# Side-chain replacements in a minibinder against YtzB

The site on YtzB, an uncharacterized Bacillus subtilis protein, posed a mixed chemical problem: a binder had to satisfy the backbone of an exposed strand, cover aromatic side chains and accommodate nearby charges of both signs. All structures and changes in binding came from computation, not measurement.

Target sequence: MKLRHLLLGAGLGICTAVVVRQYVMKPYISSEKALRIVKSAFKQRGPIDGSWIYTQPEPYNINGETVQVYKTGITRSAFGELEQYEVMVDAKTGEIVDVIDTIAS

Starting binder, 65 residues: GPAKKSKKYKKRLFLARPKDPDDPELEEAAVDIYVDENGNPAEELIEMLKRLFGDGYELEPFHLQ

At the start, the binder's second strand and preceding loop paired with the backbone of target Asp49, Ser51, Ile53 and Thr55, while its second helix covered target Trp52. Each variant was built on and compared with the parent, the best design so far.

1. D32H replaced binder Asp32, a second-strand residue that formed a salt bridge with target Lys39 and paired with target Ser51. The predicted consequence for complex formation was a loss. The variant could not be placed reliably, perhaps because histidine lacked the charge to engage the lysine.

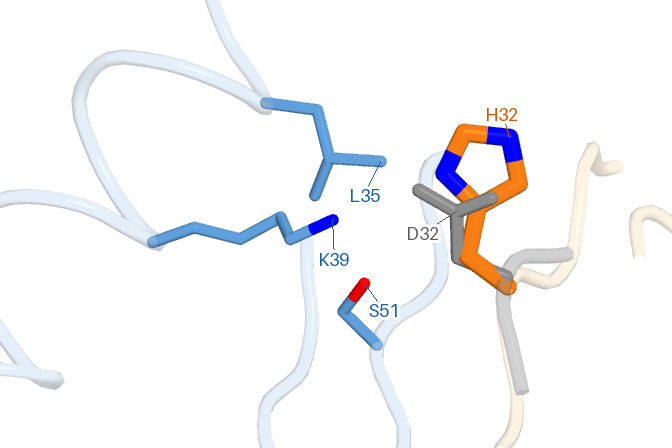
D32H near target Leu35, Lys39 and Ser51, with the old side chain gray, the new one orange and target residues blue. Dashes in these pictures mark polar contacts in a single prediction; the discussion ignores those that don't recur across predictions.

2. L52N/L64E replaced binder Leu52, in the second helix against target Trp52, and Leu64, a loop residue without a steady partner. In the model, the change seemed to do nothing, and the parent stayed. Asn52 still touched the tryptophan and hydrogen-bonded to target Gln84, possibly offsetting the lost hydrophobic surface.

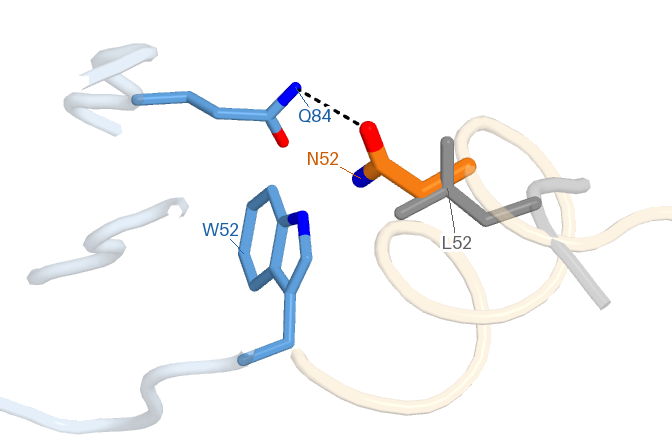
L52N beside target Trp52 and Gln84.

3. D32S removed the binder carboxylate that faced target Lys39. Versus the parent, this variant was predicted to be a slightly weaker binder. No dependable pose emerged, but a second setback here suggested that the charge mattered.

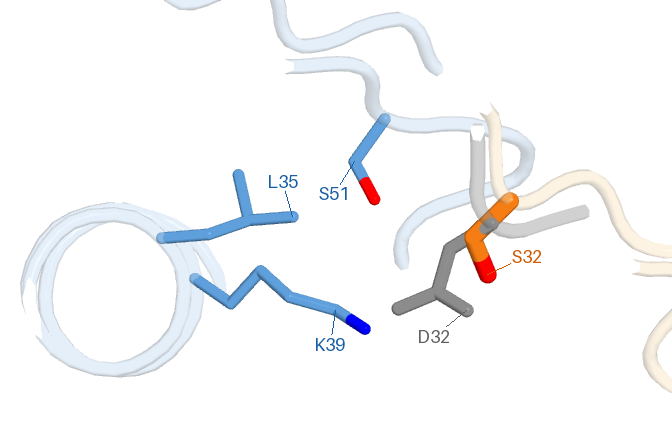
D32S with target Leu35, Lys39 and Ser51.

4. A30L enlarged binder Ala30, a strand residue whose only contact was a backbone hydrogen bond with target Ile53. It produced tighter predicted binding and gave the new parent. Leucine kept that bond and packed against target Ile53 and Thr55, probably covering surface that a methyl group could not reach.

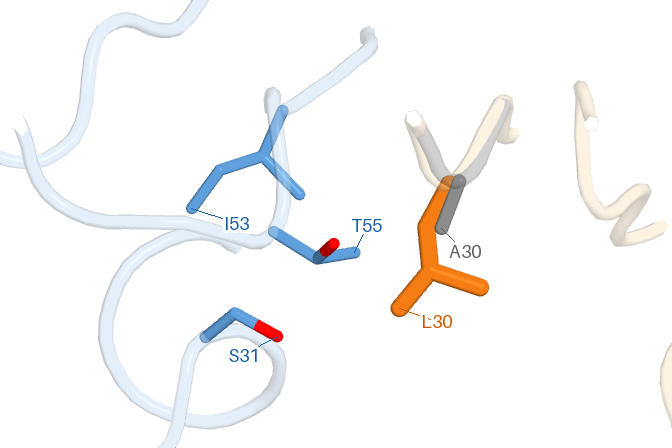
A30L among target Ser31, Ile53 and Thr55.

5. L30Y/Y34D/L64K replaced binder Leu30 (on target Ile53 and Thr55), strand residue Tyr34 (on target Ile48 and Asp49) and Leu64 (now on target Glu32). The binder's modelled hold was slightly weaker. Tyr30 added a hydrogen bond to target Glu32, but Lys64 had no steady contact, and Asp34 sat beside target Asp49, where repulsion may have outweighed any gain.

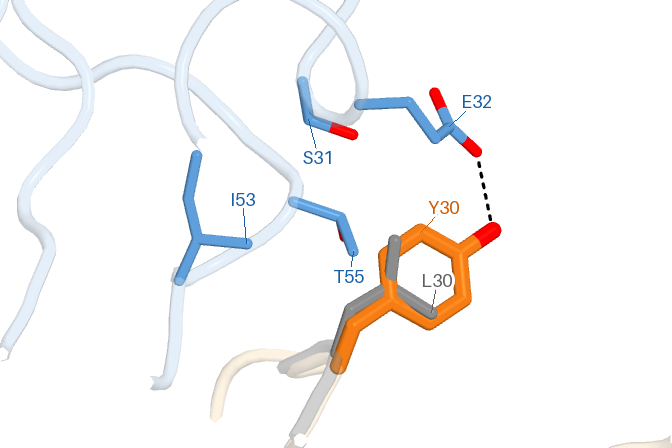
L30Y with target Ser31, Glu32, Ile53 and Thr55.

6. R51T shortened binder Arg51, which hydrogen-bonded from the second helix to target Gln84. Modelling suggested that the binder retained its affinity, and the parent was kept. Thr51 made no lasting contact, while binder Met48 gained packing against target Thr75 and Gln84, perhaps in compensation.

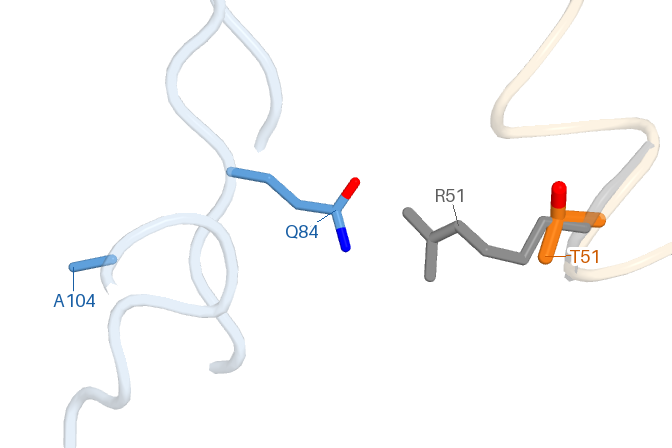
R51T near target Gln84 and Ala104.

7. E27Q/E28I neutralized two binder loop residues: Glu27, on target Tyr54 and near target Glu58, and Glu28, hydrogen-bonded to target Thr55. The computed effect on complex formation was a loss. Gln27 bonded to target Glu58 and the Gln56 backbone, but Ile28 kept only the backbone bonds to target Thr55. The missing side-chain bond was a plausible cost.

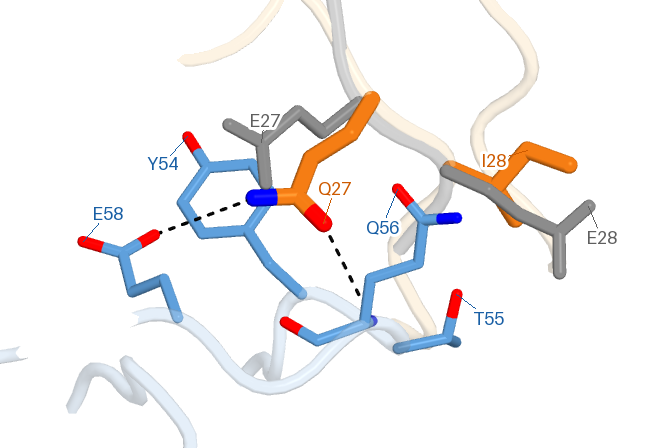
E27Q/E28I alongside target Tyr54, Thr55, Gln56 and Glu58.

8. L30E/D32I changed binder Leu30, which covered target Ile53 and Thr55, and Asp32, the partner of target Lys39. The change seemed to hurt predicted binding badly. No reliable complex was obtained; charge on a hydrophobic patch and removal of the salt bridge could both have contributed.

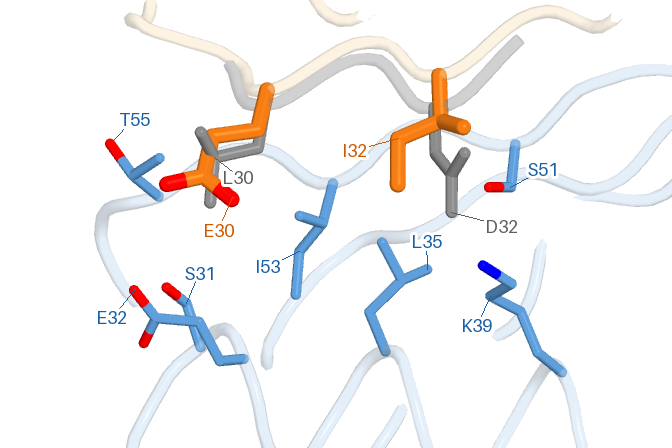
L30E/D32I with target Ser31, Glu32, Leu35, Lys39, Ser51, Ile53 and Thr55.

9. E27I/D32Q/L45Q replaced binder Glu27 (on target Tyr54), Asp32 (bridged to target Lys39) and second-helix Leu45 (on target Asp49, Gly50 and Thr75). Against the parent, this was computed to be a far weaker binder. Its pose was uncertain, so lost charge pairing and poorer helix packing were only possible causes.

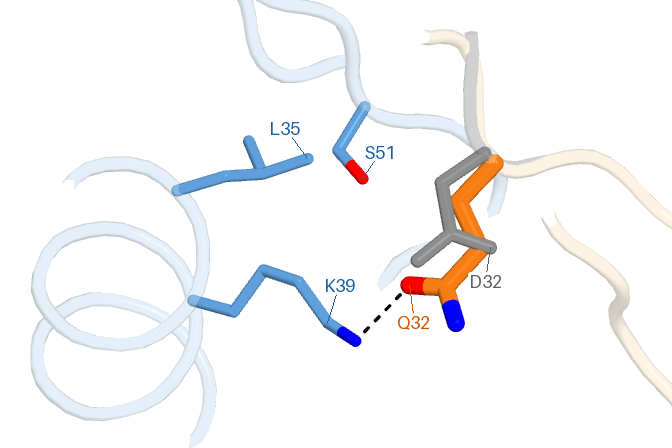
D32Q near target Leu35, Lys39 and Ser51.

10. E27Q/E44A removed two binder acids, Glu27 near target Glu58 and second-helix Glu44 on target Leu82. The pair produced tighter modelled binding and was carried forward. Gln27 lay against target Tyr54 and Gln56 and bonded to the latter's backbone, while Ala44 still touched the leucine. Relief of repulsion probably helped, although neither replacement was isolated.

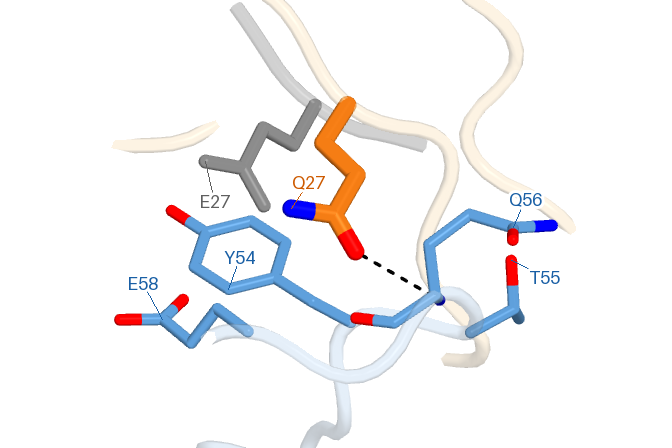
E27Q beside target Tyr54, Thr55, Gln56 and Glu58.

11. Q27R/A44L/L52N altered binder Gln27 (on target Tyr54 and Gln56), Ala44 (on target Leu82) and Leu52 (on target Trp52). The binder's predicted hold was weaker. Arg27 formed a salt bridge with target Glu58 but approached target Lys71, Leu44 touched target Ser77 and Leu82, and Asn52 stayed on the tryptophan. These contacts did not clearly explain the loss.

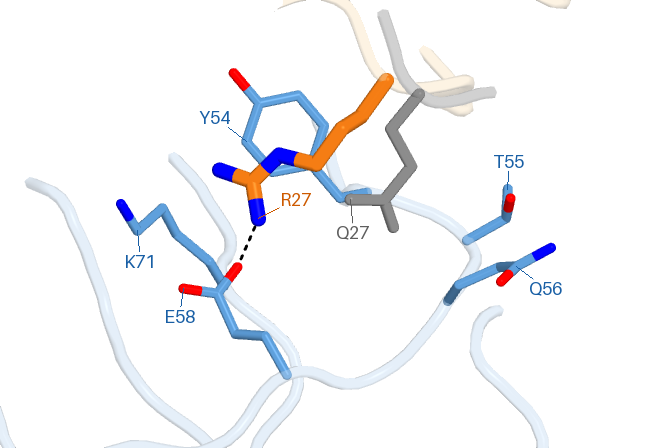
Q27R among target Tyr54, Thr55, Gln56, Glu58 and Lys71.

12. Q27R/L52N/F62Y changed the same binder Gln27 and Leu52, along with loop residue Phe62, which grazed target Glu32. Modelling suggested that the binder gained affinity, and this became the parent. Arg27 bridged to target Glu58 and bonded to the target Gln56 backbone, Asn52 only brushed target Trp52, and Tyr62 hydrogen-bonded to target Glu32. The contrast with variant 11 pointed to the new hydroxyl, the retained Ala44, or both.

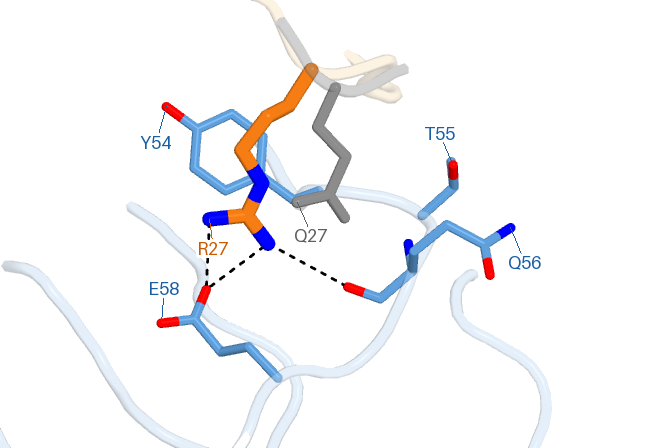
Q27R with target Tyr54, Thr55, Gln56 and Glu58.

13. R51L replaced binder Arg51, still hydrogen-bonded to target Gln84. The predicted consequence for the complex was a large loss. Leu51 scarcely reached target Leu82 and Gln84, binder Leu45 left target Gly50 and Thr75, and binder Tyr34 lost its backbone bond to target Asp49. Since threonine had been tolerated in an earlier parent, the missing arginine bond alone did not explain the drop.

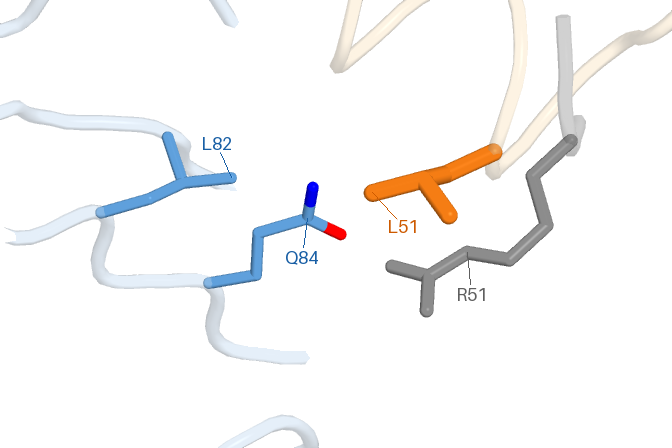
R51L near target Leu82 and Gln84.

14. E28F/I33F replaced binder Glu28, bonded to target Thr55, and strand residue Ile33, in marginal contact with target Asp49 and Gly50. In the model, the change seemed to hurt. Phe28 kept only the backbone bonds, Phe33 added no contact, and binder Leu30 came off target Ile53. As in variant 7, losing the glutamate's hydrogen bond may have mattered.

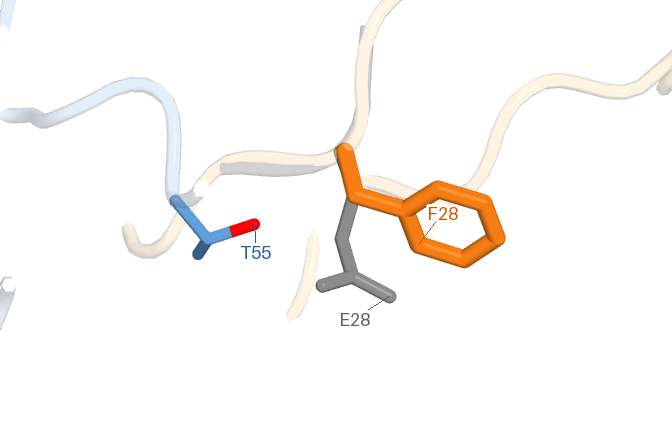
E28F beside target Thr55.

15. D32L/L45K/F53M changed binder Asp32 (paired with target Lys39), Leu45 (on target Asp49, Gly50 and Thr75) and loop residue Phe53 (on target Trp52). Relative to the parent, the variant was expected to bind far more weakly. Leu32 touched the lysine without a salt bridge, Lys45 merely skimmed target Asp49, and Met53 found no steady partner. The three losses probably compounded.

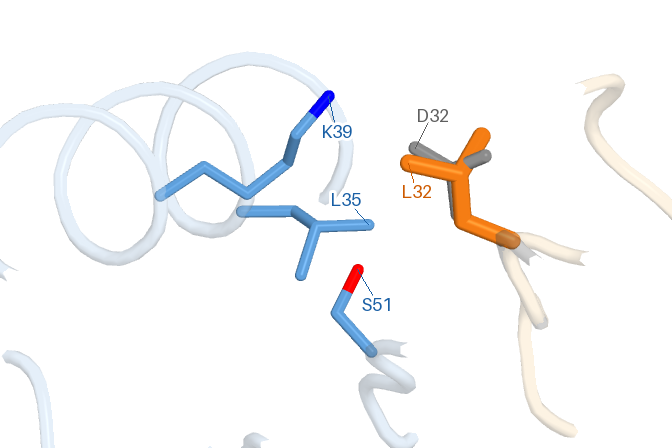
D32L with target Leu35, Lys39 and Ser51.

16. E28Y/D32Y/L45Q replaced binder Glu28 (bonded to target Thr55), Asp32 (bridged to target Lys39) and Leu45 (on the patch around target Gly50). The result was weaker computed binding. Both tyrosines preserved backbone pairing, and Tyr32 reached target Leu35, but Gln45 made little contact. The new packing apparently did not repay the lost side-chain interactions.

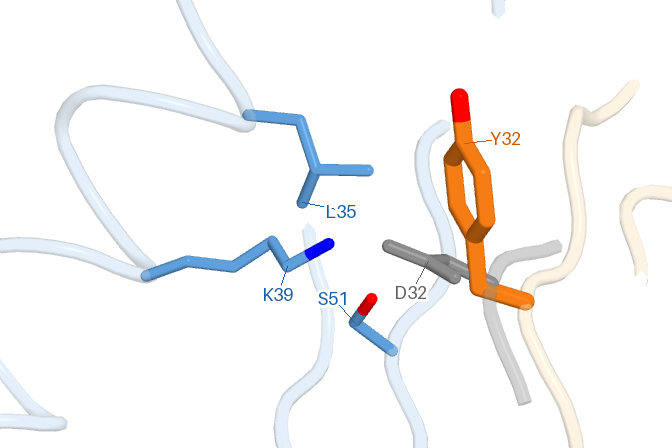
D32Y among target Leu35, Lys39 and Ser51.

17. D32E/E60I/L64E altered binder Asp32 (bridged to target Lys39), third-strand Glu60 (without a stable contact) and Leu64 (just touching target Glu32). The binder's modelled hold was essentially unchanged, and the parent stayed. The binder's new Glu32 preserved the salt bridge, Ile60 remained unengaged, and Glu64 bridged to target Arg36. This fitted a preference for negative charge at binder position 32, although the extra bridge could have masked a cost.

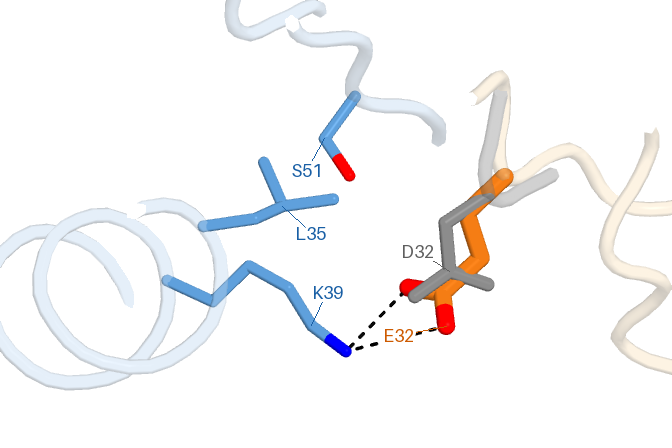
D32E near target Leu35, Lys39 and Ser51.

18. K5Y replaced binder Lys5, a first-helix residue with no persistent target contact. Modelling suggested that the binder gained affinity, and the replacement was kept. Tyr5 packed against and hydrogen-bonded to target Asp49. Binder Lys4 gained a salt bridge to that aspartate and a bond to the target Ser77 backbone, and binder Pro2 met target Pro47. The tyrosine appeared to draw the first helix into the interface.

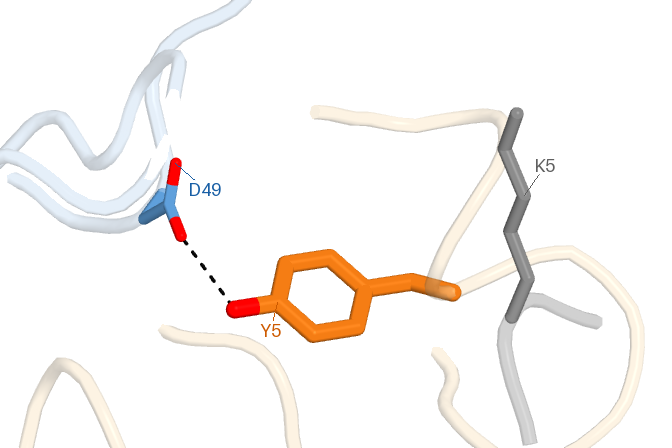
K5Y beside target Asp49, with the old binder laid onto the new pose.

The best design was variant 18, which carried K5Y/E27R/A30L/E44A/L52N/F62Y relative to the start. It was predicted to bind far better than the starting binder, with a confidently modelled interface.

Final sequence: GPAKYSKKYKKRLFLARPKDPDDPELREALVDIYVDENGNPAEALIEMLKRNFGDGYELEPYHLQ

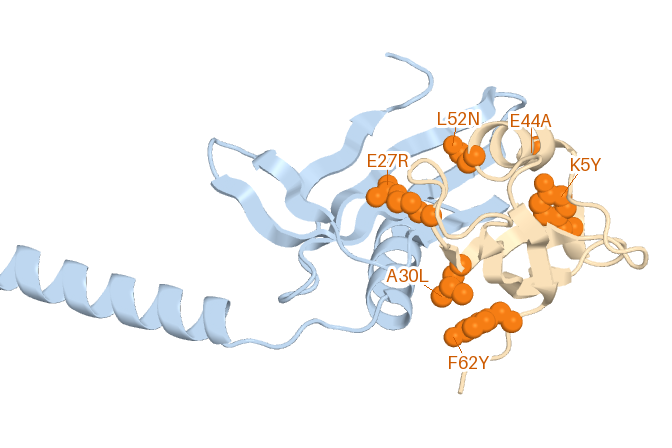
The whole final complex, with the target pale blue, the binder pale orange and side chains that differ from the start as orange spheres.

Overall, the predictions favored a binder that paired with the target's exposed strand and matched the side chains along it. Binder position 30 was best served by leucine over target Ile53 and Thr55, and position 32 by an acid facing target Lys39. Tyrosine at binder position 5 extended the interface over target Asp49.

Support for other preferences came only from combined replacements. On the binder, these were Glu28 bonded to target Thr55, glutamine or arginine at 27 near target Glu58, alanine at 44, and Tyr62 bonded to target Glu32. Hydrophobic packing came from binder Leu45 on target Asp49 and Thr75, and from binder Phe53 and the never-varied Met48 on target Trp52.

The predictions argued against removing the binder's charge at 32 or putting leucine in place of Arg51. With less certainty, they also disfavored acids at binder positions 30 and 34, bulky hydrophobic or aromatic residues at 28, and polar or charged residues at 45.